The target was a Roadblock/LAMTOR2 domain-containing protein from an unclassified member of candidate division Zixibacteria.

Target sequence: MLAVKQDKKENKFQNALEYLGEYRGVKGAVIFDIEGLVVGYLSRDGFDAEIFSPLVLLMHDNINAIMKRLGEKPAQSIVVKNPDSWITVIRIGNLVLVVNADNKTDELLKVRIGQAVDMIETHLRDKYPLLVK

Its site was largely helical, with adjoining strands and loops, and the binder was a 118-residue nanobody.

Starting sequence: QVQLVESGGGLVQPGGSLRLSCAASGFPFSGYSMNWYRQVPGQGLEWVTSISSRGRTLYADSVKGRFTVSRDNPKSTVSLQMNSLKPEDTGVYYCMAFDEDYYFDKHWGQGTQVTVSS

Numbering is sequential along each chain and follows no antibody scheme. The site centred on the target's helical stretch from E107 to E121, which mixed charged and nonpolar side chains, together with strand residues such as S77 and I90 and loop residues Q76 and D106. All structures and binding outcomes here were computed, and none came from an assay. Each trial made two replacements in the template, the best design up to that point.

## Trial 1

The binder received S to D at position 52 and L to I at position 58, both in CDR2. S52 had hydrogen-bonded to target E107, and L58 had rested against target L108, V111 and R112. Predicted binding came out weaker than for the template, which was retained. No reliable binding mode emerged. Repulsion between aspartate and target E107 was one plausible cause.

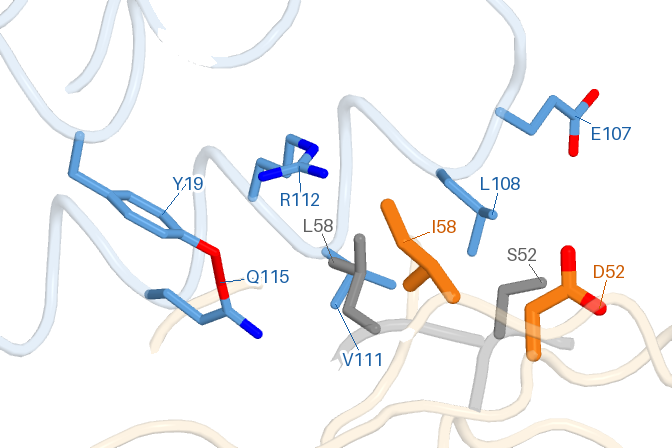
S to D at position 52 and L to I at position 58, with old side chains gray, new ones orange and target residues, including E107, L108 and V111, blue. In every panel, a dashed line is a polar contact in that particular model; some don't hold up in repeat predictions, and the text doesn't count them.

## Trial 2

The replacements were T to A at position 57 (CDR2) and F to L at position 104 (CDR3). T57 had grazed target L108, while F104 had contacted target Q76, I90 and V117. In silico, the pair looked like an upgrade and entered the template. A57 had no stable partner and L104 kept only V117, but binder R56 gained a salt bridge to target E107, and binder D101 a backbone hydrogen bond to target S77. Smaller side chains may have let the loops settle better.

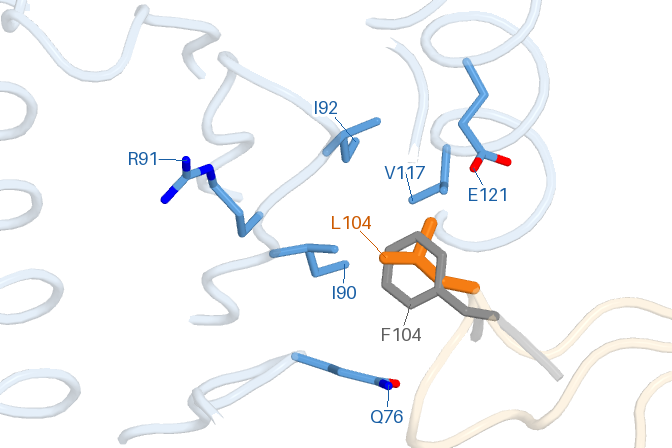
F to L at position 104, with target Q76, I90 and V117.

## Trial 3

S to A at position 50 (CDR2) accompanied Y to P at position 103 (CDR3). S50 had hydrogen-bonded to target Q115, and Y103 had covered target I90, K110, I113, G114 and V117. Carrying both, the binder was predicted to bind better and became the template. A50 made only glancing contact, binder N35 took over the bond to Q115, and P103 retained I90, G114 and V117. Proline possibly stiffened the loop while still covering this nonpolar patch.

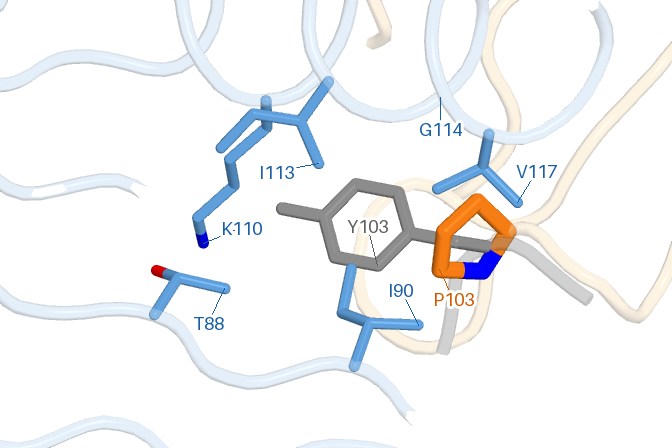
Y to P at position 103, with target I90, G114 and V117.

## Trial 4

This trial combined S to N at position 52 with K to T at position 106 (CDR3). S52 had hydrogen-bonded to target E107, and K106 had formed salt bridges with target D118 and E121. The modelled binder held on far more loosely, so the template stood. N52 bonded to the backbone of target E107, T106 had no lasting contact, and binder R56 lost its bridge to target D106. The missing charge pairs probably contributed.

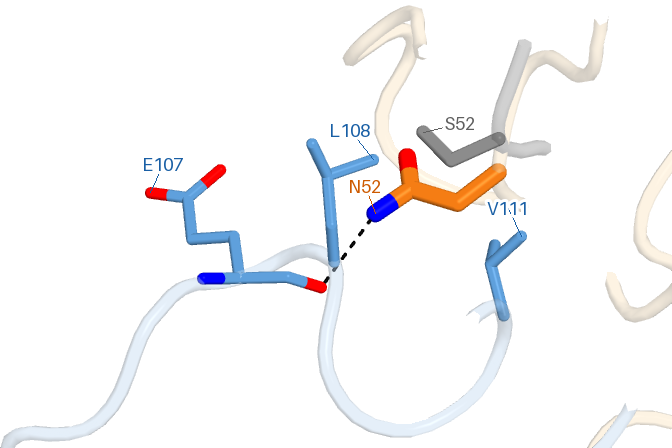
S to N at position 52, with target E107, L108 and V111.

## Trial 5

R to W at position 56 (CDR2) was paired with P to Y at position 103. R56 had formed salt bridges with target D106 and E107 and touched L108, while P103 had lain against target I90, G114 and V117. The prediction was a much weaker interface, and neither replacement was kept. Y103 regained its earlier contacts, W56 met target E107 and L108 without salt bridges, and binder S52 lost its hydrogen bond. Broader aromatic contact apparently did not offset lost polar bonds or loop rigidity.

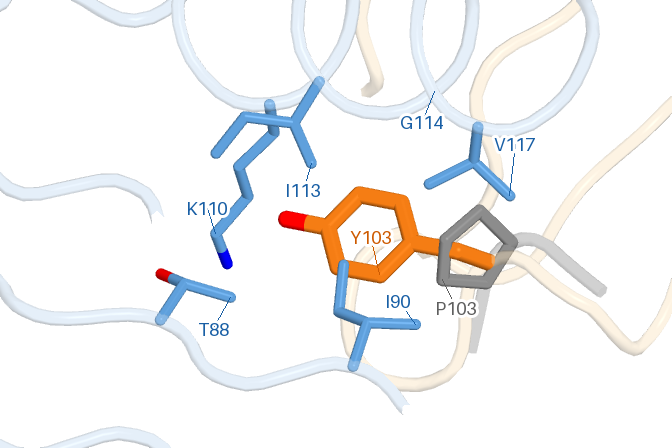
P to Y at position 103, with target I90, K110, I113 and V117.

## Trial 6

The binder received S to W at position 52 and L to Y at position 104. S52 had hydrogen-bonded to target E107, and L104 had touched target V117 and E121. Computed binding came out far weaker, leaving the template unchanged. The variant could not be placed reliably, so contacts offered no explanation, although tryptophan may have been too large for the space serine occupied.

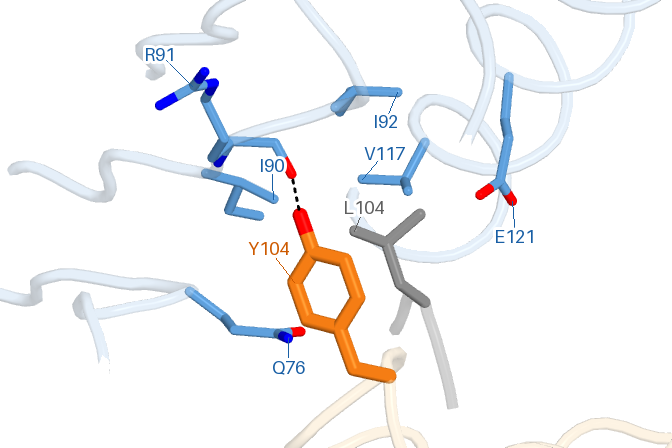
L to Y at position 104, with target I90, V117 and E121.

## Trial 7

Both replacements lay in CDR3: F to R at position 98 and Y to N at position 102. F98 had contacted target V111 and G114, and Y102 target Q76. Checked computationally, the pair appeared to be an improvement and was carried forward. R98 hydrogen-bonded to the backbone of target G114 and formed a salt bridge with D118, while N102 hydrogen-bonded to Q76. Binder Y37 also bonded to target D118. These polar matches plausibly outweighed some lost nonpolar packing, though neither replacement was tested alone.

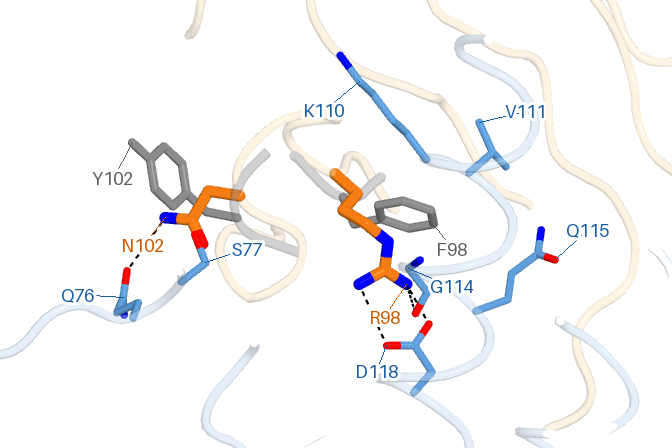
F to R at position 98 and Y to N at position 102, with target Q76, G114 and D118.

## Trial 8

S to N at position 52 was combined with R to Y at position 98. S52 had hydrogen-bonded to target E107, and R98 had engaged target G114 and D118. With this pair, the binder was expected to bind far worse than the template, which was retained. No dependable complex was obtained. Tyrosine could not supply a salt bridge to D118, but asparagine, also present in trial 4, may have shared responsibility.

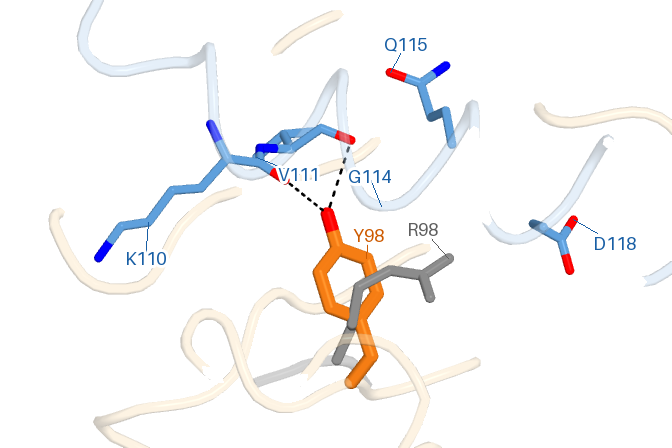
R to Y at position 98, with target G114, Q115 and D118.

## Trial 9

The replacements were R to I at position 56 and M to F at position 96 (CDR3). R56 had paired with target D106 and E107 and touched L108, whereas M96 had only brushed target D118. The modelled binder held on about as tightly as the template, which stayed in place. I56 kept the L108 contact, and F96 remained peripheral. The salt bridges of R56 thus seemed dispensable here, unless phenylalanine compensated in a way the contacts did not show.

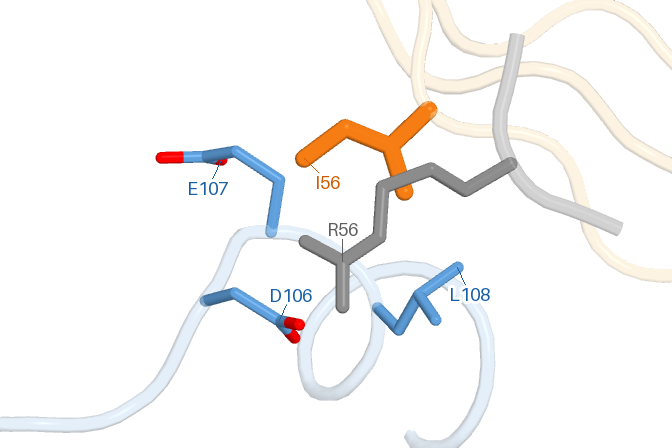
R to I at position 56, with target D106, E107 and L108.

## Trial 10

L to H at position 58 accompanied E to Y at position 100 (CDR3). L58 had rested on target L108 and V111, and E100 on target K110. The calculation indicated a weakened interface, and the pair was dropped. H58 kept the same neighbours and Y100 additionally reached target E107, whose salt bridge shifted from binder R56 to R54. Histidine may have suited the nonpolar patch less well, and tyrosine removed a potentially useful negative charge near K110.

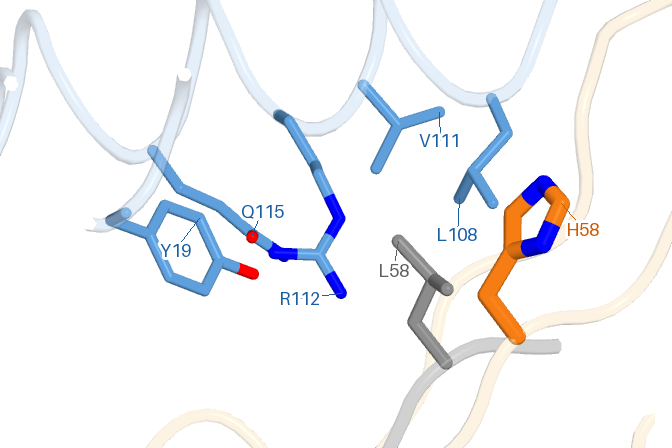
L to H at position 58, with target L108, V111 and R112.

## Trial 11

This trial made S to K at position 33 (CDR1) and P to D at position 103. S33 had grazed target V111, and P103 had contacted target I90 and V117. Predicted binding came out far weaker, and the template stood. No trustworthy arrangement was found. Both replacements would have put charges against nonpolar surface, where shedding water is costly.

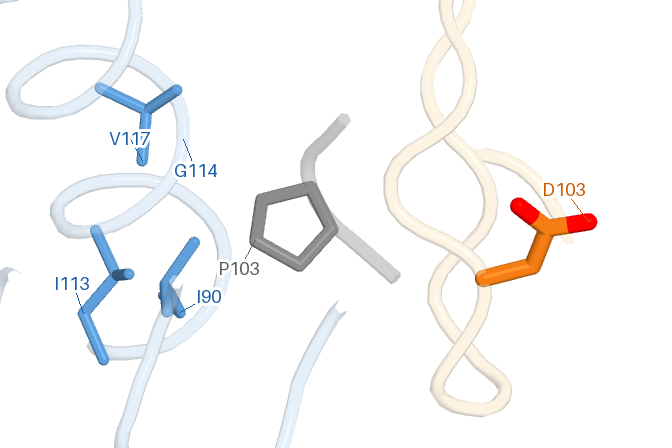
P to D at position 103, overlaid on the template's pose, with target I90, I113 and V117.

## Trial 12

The binder received L to N at position 58 and P to R at position 103. L58 had touched target L108 and V111, and P103 target I90 and V117. In silico, this looked like a large downgrade and was not adopted. The binding mode was again unresolved. Together with trial 11, the result suggested that position 103 tolerated neither charge, although the accompanying replacements could also have mattered.

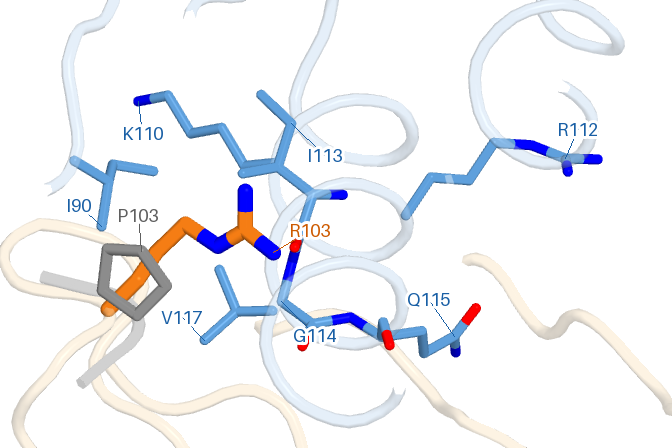
P to R at position 103, overlaid on the template's pose, with target I90, K110 and V117.

## Trial 13

R to Y at position 56 was paired with K to N at position 106. R56 had formed salt bridges with target D106 and E107, and K106 with target D118 and E121. Carrying these, the binder was predicted to bind worse, so the template remained. Y56 lay against target E107 and L108, while N106 found no stable partner. Since arginine at position 56 had been replaceable in trial 9, losing the lysine seemed the likelier cause.

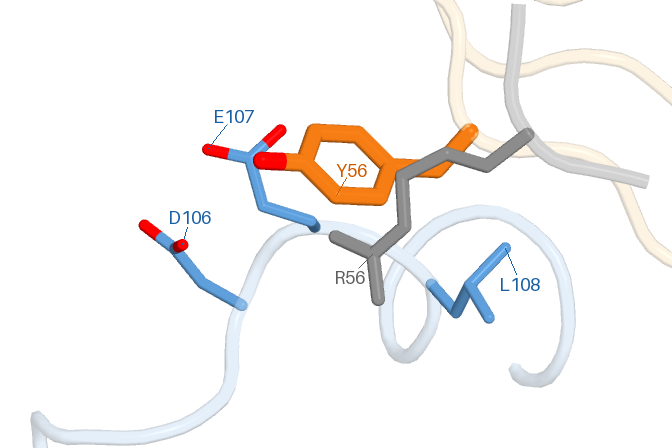
R to Y at position 56, with target D106, E107 and L108.

## Trial 14

The replacements were R to G at position 54 (CDR2) and D to V at position 105 (CDR3). R54 had leaned on target E107, and D105 had lacked any persistent contact. The modelled binder held on more tightly and became the template. Both new residues scarcely reached the target, but binder N102 gained contact with target S77, and binder L104 with target V117. Other contacts, including the bridge from binder R56 to target E107, disappeared. An indirect effect on loop shape was possible, but the contacts did not clearly explain the gain.

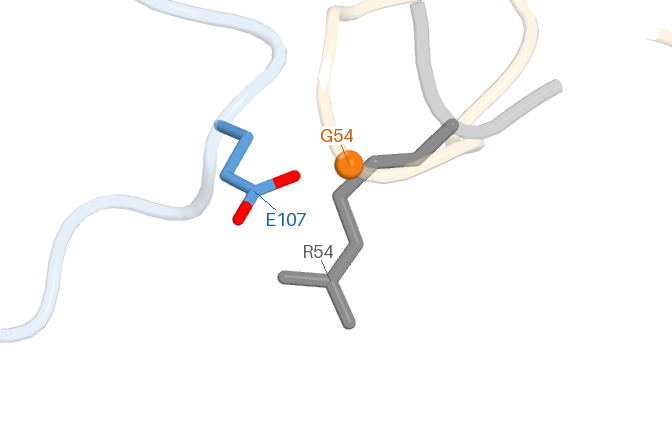
R to G at position 54, with target E107.

## Trial 15

A to Y at position 50 accompanied G to K at position 54. A50 had only skimmed target V111, and G54 target E107. The prediction was a greatly weakened interface, and the template was kept. Y50 hydrogen-bonded to E107 and pressed against V111, while K54 made no lasting contact. Binder R56 lost target D106 and L108, and binder E100 lost target K110, suggesting that the added bulk displaced neighbouring interactions.

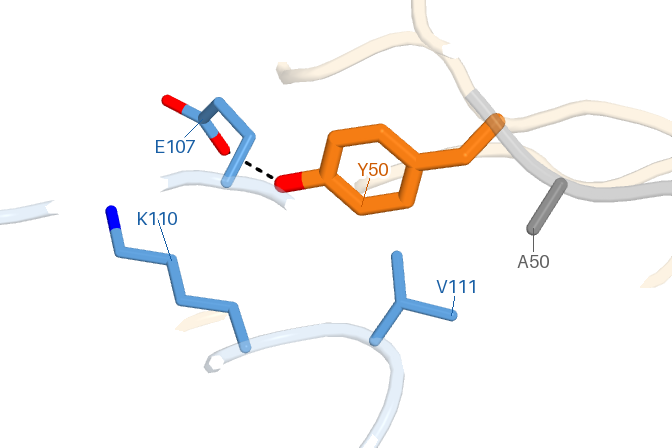
A to Y at position 50, with target E107, K110 and V111.

## Final design and target preferences

The best design came from trial 14 and combined the replacements of trials 2, 3, 7 and 14. It was predicted to bind far better than the starting nanobody, with a confidently modelled interface.

Final sequence: QVQLVESGGGLVQPGGSLRLSCAASGFPFSGYSMNWYRQVPGQGLEWVTAISSGGRALYADSVKGRFTVSRDNPKSTVSLQMNSLKPEDTGVYYCMARDEDNPLVKHWGQGTQVTVSS

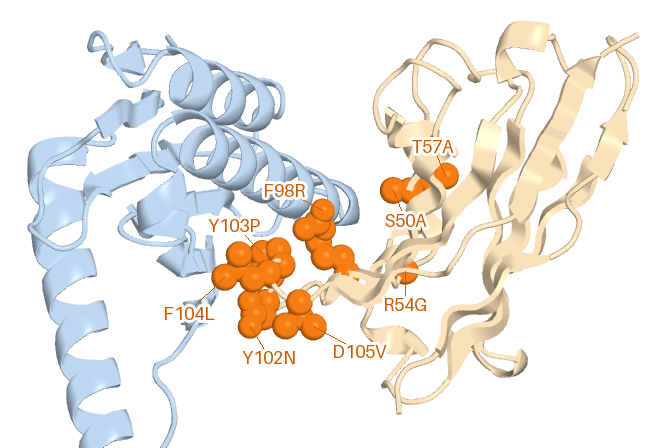
The whole final complex, with the target pale blue, the binder pale orange and side chains differing from the start as orange spheres.

Because replacements came in pairs, preferences at single positions remained inferences. In CDR3, the predictions favoured positive side chains facing the target's acidic patch, with binder R98 at target D118 and binder K106 at D118 and E121. They also favoured the acidic binder residues E100 and D101 beside target K110, and a small hydrogen-bonding residue, N102, at target Q76. Nonpolar P103 and L104, both smaller than the aromatics they replaced, covered target I90 and V117.

In CDR2, the predictions favoured small residues at positions 50, 52 and 54, particularly serine at 52 beside target E107, and leucine at 58 against the helix. Binder R56 contacted target D106 and L108, although isoleucine appeared tolerable there. The predictions argued against bulk at positions 50 and 52, polar residues at 58, charge at 103, and removal of the positive side chains at 98 and 106.